User: I have two sequences and want to learn what improves one as a binder of the other.
The target chain is MIAVRSSVRRRYRLRSKDRFQQVRRQGRSYKHRLVILVTLPNDLPYSRFGFTASRRIGNAVKRNRARRLMREAVRLRLGDIKPGWDAVFIARKPIVDATFHEVRAACEALLTQADLLQHPDPNAISPRSP
The starting binder, a nanobody, is QVQLQESGGGLVQAGGSLRLSCTASGRTFSNFAMGWFRQAPGKDREFVAAIWFSDGDTDNAGSVKGRFTISRDNAKNTVYLQMNSLKPEDTAVYYCAAYEFDSSGTSLVKSYWGQGTQVTVSS

A model of the two together, with the target as the first chain:
Amino acid sequence: MIAVRSSVRRRYRLRSKDRFQQVRRQGRSYKHRLVILVTLPNDLPYSRFGFTASRRIGNAVKRNRARRLMREAVRLRLGDIKPGWDAVFIARKPIVDATFHEVRAACEALLTQADLLQHPDPNAISPRSP
Amino acid sequence: QVQLQESGGGLVQAGGSLRLSCTASGRTFSNFAMGWFRQAPGKDREFVAAIWFSDGDTDNAGSVKGRFTISRDNAKNTVYLQMNSLKPEDTAVYYCAAYEFDSSGTSLVKSYWGQGTQVTVSS
């Protein structure tokens, strides 16, 4: 049973094009210099995450790097994120010159602003990493 | 075509226990999850716990971890939420939910909701 996953689990990926657009249109937006986060409730027993970078931020290599850094930042906090939300992370142009540590800090600040981080019960065992 | 019936709510003293039940009727699922959400007056509905029927995997909200245990009886299509060490902040309407996934197990086909059962924890 003990398979260690190195990335966001498949069920945690926001894959529906229509839902992705719905979140962007109807969700609540939180902004950081490097990243925008948009959230919308989903009423599911898990949260789903989408990562996007428009052509405005650079070529395909730069866009792929931006998506990867945001995905990895979220993966590190996945066990602390409240279930029940669809969240879209949108790269902004300055991300192309940012380090991973800066992207991670941006994503954490946005998750905090959105109140998406759980405050574990002091007596509870930490959530497992998917 | 799928109907959920909750039971087991009520009034209980802080520190006490309750067990909620939810039975799904109408059809059998191979890629199926059931769980509980709760909503206190004036607050958003929040996730409590879920169990996947295919492998028995569970998830709990951080606020109830270690106190609430979700379990299942596949023969009866029923889930149970054992709630121990109850606190006044656990007071809410508890809603059962069921989730039907496609053959791959990754895409949600449909969700179903119960009418809710009241849990009140007095101090």
What is the target, and where does the binder sit?

Advisor: The target is the protein component of ribonuclease P from Chloroflexota, part of the enzyme that trims the leading end of precursor tRNAs. Everything here, structures and binding effects alike, is computed rather than measured, so experiments could disagree. Residues are counted straight along each chain, not by an antibody scheme.

The site combines a positively charged helix, with target Arg10 and Arg11, and a loop running through target Asp43, Leu44, Pro45 and Tyr46. Pro41, Trp85, Pro83, Gly84, Gln118 and His119 of the target fill out the edges.

In the starting model, binder CDR3 does much of the work: Tyr99 hydrogen-bonds to the backbone of target Asp43 and packs against Leu44 and Pro45, Phe101 packs on Tyr46, and Thr106 reaches Arg10 and Arg15. In CDR2, Trp52 covers target Arg11, Pro45 and Tyr46. Framework residues Phe37, Phe47 and Trp113 add more packing around the loop. This is the first template.

User: Start with Phe101 in CDR3, which packs on target Tyr46. What does F101Y do?

Advisor: The variant is predicted to bind more weakly than the template, which stays unchanged. Its modelled placement is too uncertain to show what Tyr101 touches. One possible reason is that the added hydroxyl makes a greasy contact more polar.

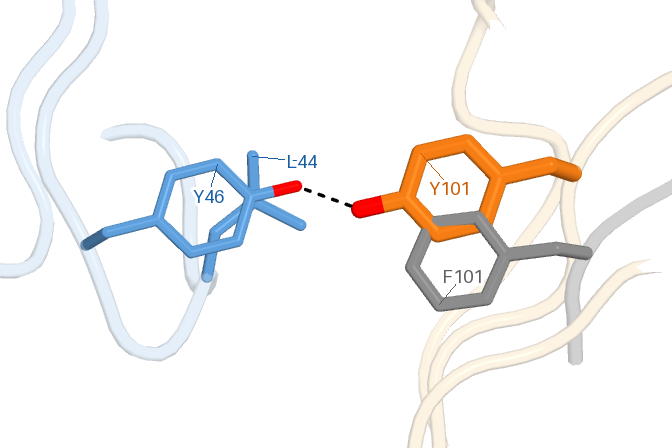
Close-up of F101Y near target Leu44 and Tyr46, with the old side chain in gray, the new one in orange and the target's residues in blue. Each close-up shows one of several predicted models, with close polar atoms joined by dashes; some don't hold up in repeat predictions, and the text doesn't count them.

User: What about Y99L together with S107D, both in CDR3? Tyr99 holds the Asp43 loop, while Ser107 only grazes target Arg15.

Advisor: The pair is predicted to impair binding, and the template stands. Leucine has no hydroxyl or aromatic ring, so it cannot make tyrosine's side-chain hydrogen bond to the backbone of Asp43. That probably matters, but this pair alone cannot separate the two mutations, and the variant's pose is unreliable.

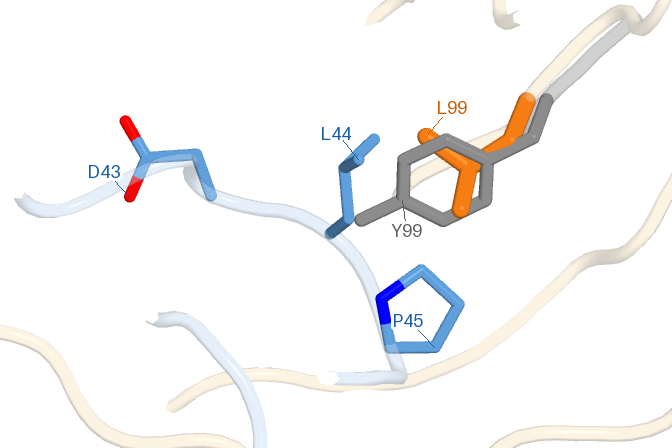
Close-up of Y99L, with the variant laid onto the earlier design's pose, beside target Asp43, Leu44 and Pro45.

User: Leu108, also in CDR3, has only a light contact with target Leu44. What happens with L108F?

Advisor: L108F is expected to reduce affinity, so Leu108 remains. The model gives no dependable position for Phe108, and the contacts therefore don't explain the result. The larger ring may simply be too bulky here.

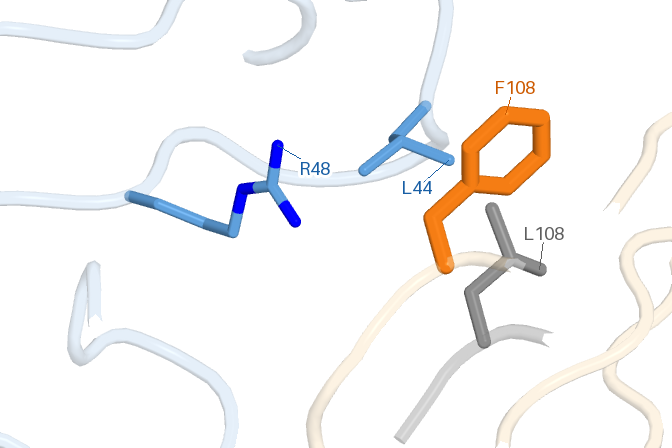
Close-up of L108F, with target Leu44 and Arg48.

User: Now T58I in CDR2 with T106E in CDR3. Thr58 has no lasting contact, whereas Thr106 packs on target Arg10 and hydrogen-bonds to Arg15.

Advisor: Predicted binding is about the same, and the template is kept. Ile58 still finds no stable partner. Glu106 stays packed on Arg10 and adds a salt bridge to it, but the hydrogen bond to Arg15 disappears and the whole pose shifts. The new charge pair may roughly offset what is lost.

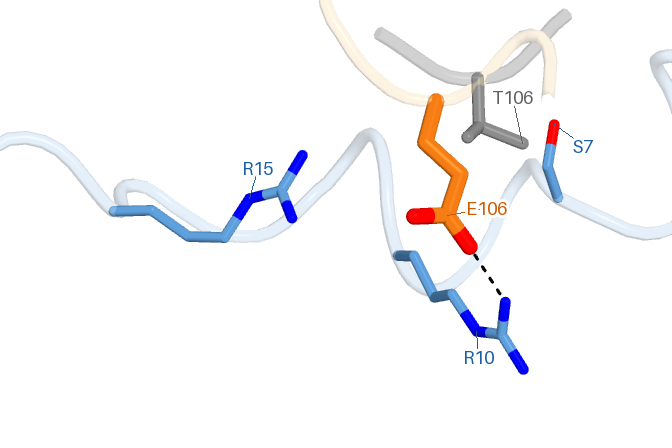
Close-up of T106E, with the old binder laid onto the new pose, near target Ser7, Arg10 and Arg15.

User: Can we see Y99L by itself?

Advisor: Alone, Y99L is predicted to weaken binding, and Tyr99 stays. The leucine is therefore enough to cause a loss without S107D, whose own effect remains unknown. The pose is again unclear, but losing the tyrosine's polar and aromatic character against Asp43, Leu44 and Pro45 is a reasonable explanation.

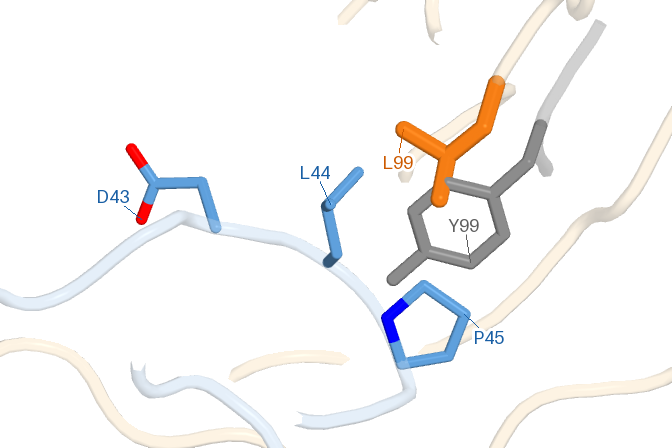
Close-up of Y99L, with target Asp43, Leu44 and Pro45.

User: Back to position 108, this time going smaller: L108A?

Advisor: This variant is predicted to bind more tightly, and L108A is carried into the template. The binder's backbone at Ala108 now hydrogen-bonds to target Tyr46, replacing leucine's faint touch on Leu44. The pose shifts and Trp52 gives up its packing on Tyr46, though it keeps Pro45. A small side chain may let the loop come close enough for that backbone contact.

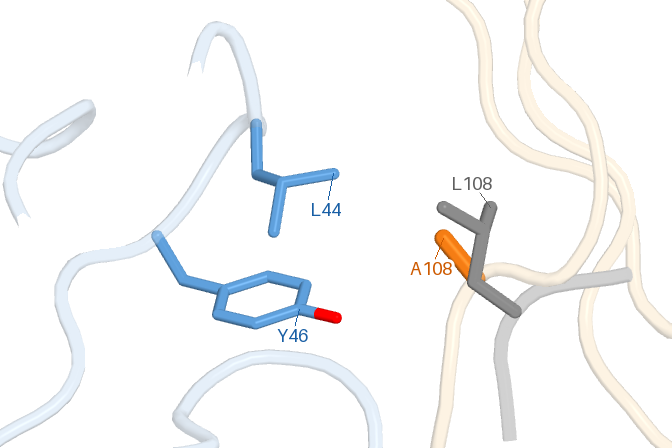
Close-up of L108A, with the old binder laid onto the new pose, beside target Leu44 and Tyr46.

User: Gly105 in CDR3 makes no stable target contact. With Ala108 in place, what does G105N do?

Advisor: G105N is predicted to bind far more weakly, so Gly105 stays. There is no old contact to lose and no trustworthy new pose to read, so the contacts offer no explanation. Asparagine is bulkier and less flexible than glycine, which could disturb the loop in this background.

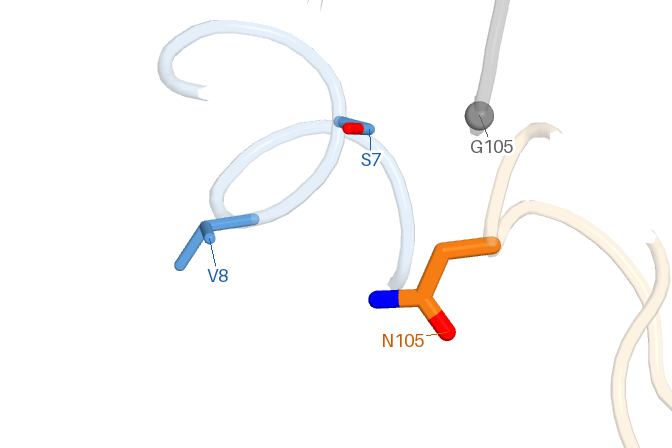
Close-up of G105N, with target Ser7 and Val8.

User: Two CDR2 mutations next, W52Y and D55N. Trp52 packs on target Pro45, and Asp55 makes a marginal contact with Arg5.

Advisor: Together they are expected to reduce affinity sharply, and neither is kept. Tyrosine is aromatic but smaller than tryptophan, so it may cover Pro45 less well. Asparagine also removes a negative charge near an arginine. The uncertain pose leaves their shares unresolved.

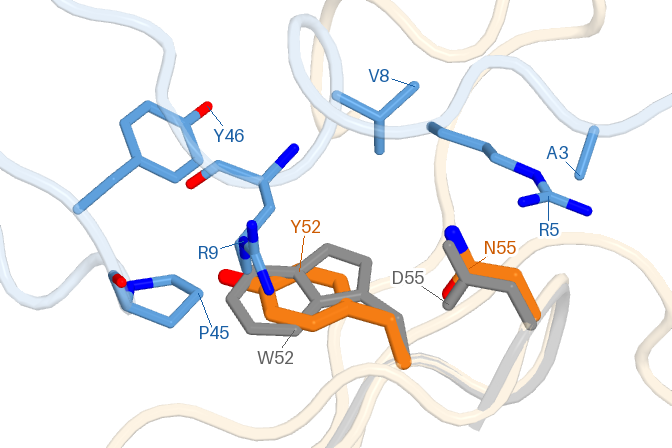
Close-up of W52Y and D55N, with the variant laid onto the earlier design's pose, near target Ala3, Arg5, Val8, Arg9, Pro45 and Tyr46.

User: And D57Y, at a CDR2 position with no settled contact?

Advisor: D57Y is predicted to impair binding severely, and Asp57 remains. The variant has no well-defined placement. Swapping a small acid for a large aromatic ring may cost both charge and space beside this basic surface, but the contacts don't settle it.

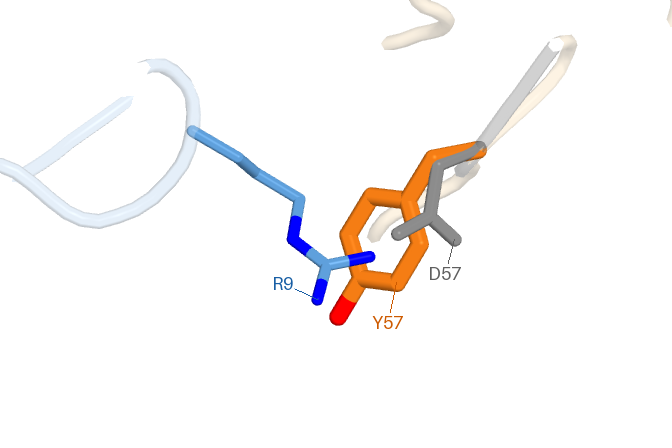
Close-up of D57Y, with the variant laid onto the earlier design's pose, near target Arg9.

User: Thr106 and Ser107 now both hydrogen-bond to target Arg11, and Thr106 packs on it too. What about T106P with S107N?

Advisor: The double variant is predicted to bind much more weakly, and the template keeps both original residues. Proline lacks threonine's hydroxyl and stiffens the chain, which may spoil the approach to Arg11. Asn107 could contribute as well. No reliable pose separates them.

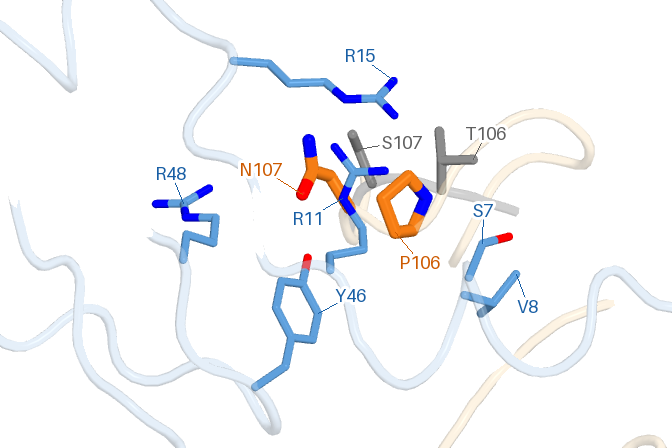
Close-up of T106P and S107N, with the variant laid onto the earlier design's pose, near target Ser7, Val8, Arg11, Arg15, Tyr46 and Arg48.

User: Trp52 again, now alone: W52M?

Advisor: W52M is predicted to weaken binding greatly, so Trp52 stays. This single mutation shows that changing the tryptophan can be costly without any change at Asp55. Methionine is greasy but not aromatic, and probably covers Pro45 less fully, though its modelled position is doubtful.

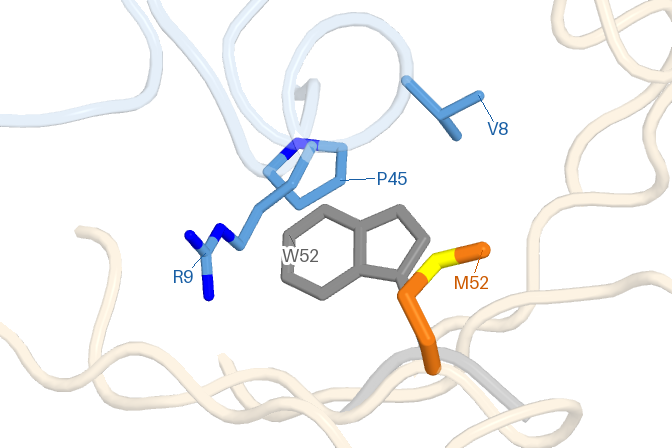
Close-up of W52M, with the variant laid onto the earlier design's pose, beside target Val8, Arg9 and Pro45.

User: Let's take Y99W and G105N together.

Advisor: The pair is predicted to strengthen binding, and both mutations enter the template. Trp99 keeps tyrosine's contacts: a side-chain hydrogen bond to the backbone of Asp43, and packing on Leu44 and Pro45. Its larger aromatic surface may help. Asn105 still has no stable contact, and because G105N alone is predicted to be harmful in this same background, its effect seems to depend on its partner. Y99W has not been tested alone.

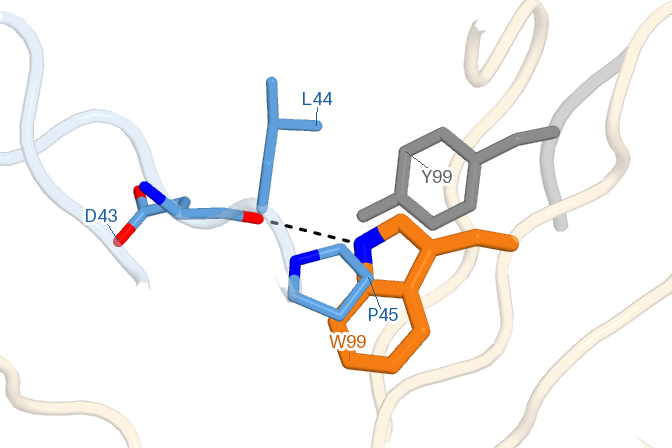
Close-up of Y99W, with target Asp43, Leu44 and Pro45.

User: D55Y in CDR2 with T106L in CDR3? Asp55 now lacks a lasting contact, and Thr106 only brushes target Arg11 and Tyr46.

Advisor: This variant is expected to reduce affinity by a wide margin, and the template is unchanged. Both replacements are bulkier and greasier in a strongly basic neighbourhood, a plausible handicap. With so little contact beforehand and no clear pose afterwards, the cause stays open, as does each mutation's share.

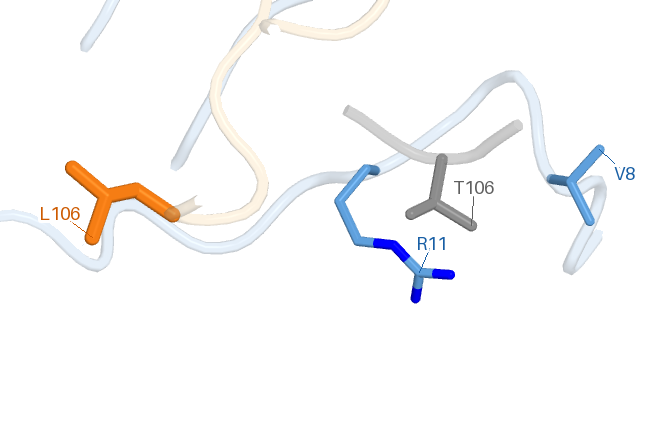
Close-up of T106L, with the variant laid onto the earlier design's pose, near target Val8 and Arg11.

User: What about D59Y and T106V? Asp59 in CDR2 forms a salt bridge with target Arg10.

Advisor: The pair is predicted to bind more weakly, so it is not adopted. Tyr59 loses the salt bridge and finds no steady replacement, while Val106 gains packing on Arg10. The pose also shifts. Losing the acid's charge is a likely contributor, but the mutations are not tested separately.

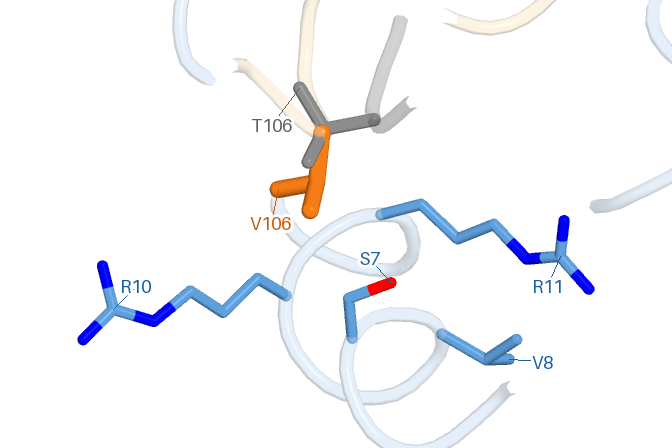
Close-up of T106V, with target Ser7, Val8, Arg10 and Arg11.

User: Now D57S in CDR2 and S104D in CDR3. Asp57 currently has a salt bridge to target Arg9, and Ser104 has no settled contact.

Advisor: Together they are predicted to improve binding, and both join the template. Ser57 loses the link to Arg9, while Asp104 comes lightly against Arg10. The backbone of Thr106 also gains a hydrogen bond to Arg11. Placing negative charge near Arg10 may outweigh the loss at Arg9, but neither mutation can claim the credit alone.

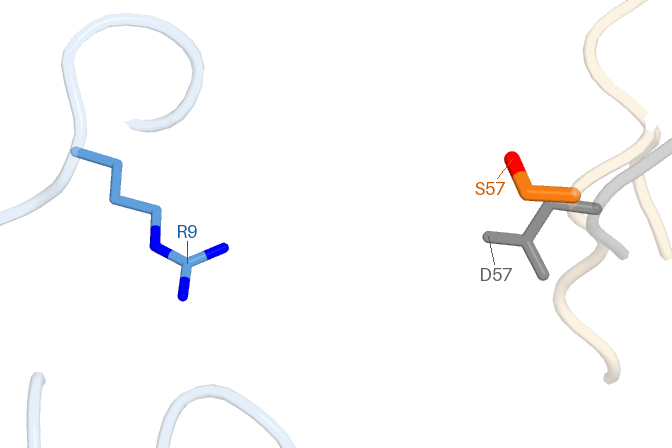
Close-up of D57S, near target Arg9.

User: Ser107 hydrogen-bonds to target Arg15 in this template. What does S107I do?

Advisor: S107I is expected to enhance affinity, and it is carried forward. Ile107 exchanges that hydrogen bond for packing on Arg10 and Arg11. At the same time, binder Asp102 and Asp104 both form salt bridges with Arg10. The greasy side chain may pack well along the arginines' carbon chains while the nearby acids answer their charge.

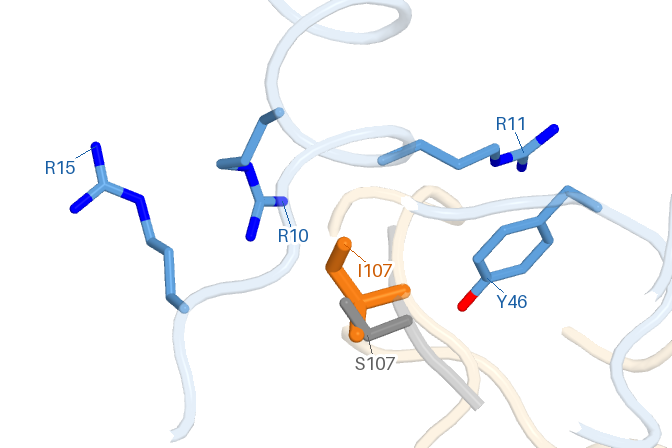
Close-up of S107I, with target Arg10, Arg11, Arg15 and Tyr46.

User: And D104E with A108M? Asp104 pairs with Arg10, while Ala108 packs on Tyr46 and hydrogen-bonds to it through its backbone.

Advisor: The variant is predicted to bind far more weakly, and the template is retained. Glu104 keeps the salt bridge to Arg10, but Asp102 loses its own. Met108 moves to packing on Leu44, without the backbone hydrogen bond to Tyr46, although Trp52 regains contact with Tyr46. The bulkier residue at 108 may be the problem, but the pair leaves that unproven.

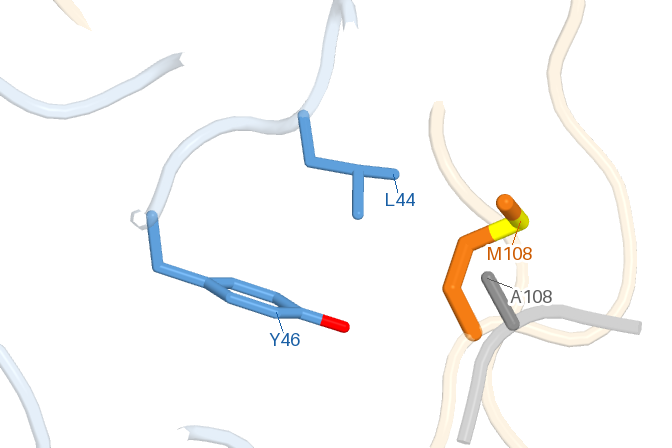
Close-up of A108M, with target Leu44 and Tyr46.

User: Which design comes out best overall?

Advisor: The best is the template containing D57S, Y99W, S104D, G105N, S107I and L108A. It is predicted to bind far more tightly than the starting nanobody, with a confidently modelled interface.
Its sequence is QVQLQESGGGLVQAGGSLRLSCTASGRTFSNFAMGWFRQAPGKDREFVAAIWFSDGSTDNAGSVKGRFTISRDNAKNTVYLQMNSLKPEDTAVYYCAAWEFDSDNTIAVKSYWGQGTQVTVSS

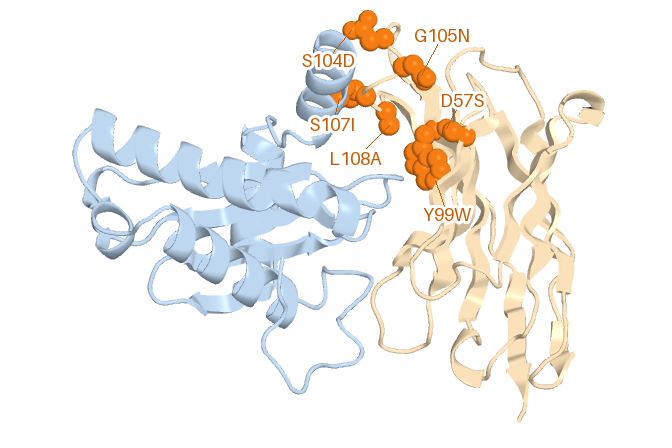
The whole final complex, with the target in pale blue, the binder in pale orange and the side chains that differ from the start as orange spheres.

User: What does this target want from a binder?

Advisor: The predictions favor a broad aromatic grip on the Asp43–Tyr46 loop, joined to an acidic and greasy contact with the Arg10–Arg11 helix.

For the loop, binder position 99 needs an aromatic side chain that can also hydrogen-bond: Tyr works, Trp appears in the best design, and Leu is predicted to hurt. Position 52 favors Trp over Met; Tyr also fares badly, but only alongside D55N. Phe101 suits Tyr46 better than Tyr does. Position 108 favors small Ala, whose backbone reaches Tyr46. Phe is worse than the original Leu, and Met does badly in a pair.

For the helix, Asp102 and Asp104 supply negative charge to Arg10, and Ile107 packs across both arginines. Thr106 is best left alone: Glu brings no predicted gain, while Pro, Leu and Val appear only in weaker pairs. Asn105 looks useful only in company, since it is predicted to be harmful without Trp99.

In CDR2, avoid Tyr at position 57; Ser is tolerated there alongside S104D. Tyr at 55 or 59 also occurs only in weaker pairs. Framework Phe37, Phe47 and Trp113 pack around the loop, and Arg45 pairs with target Asp43, but none of these is tested by mutation, so keeping them is a cautious choice rather than a demonstrated need.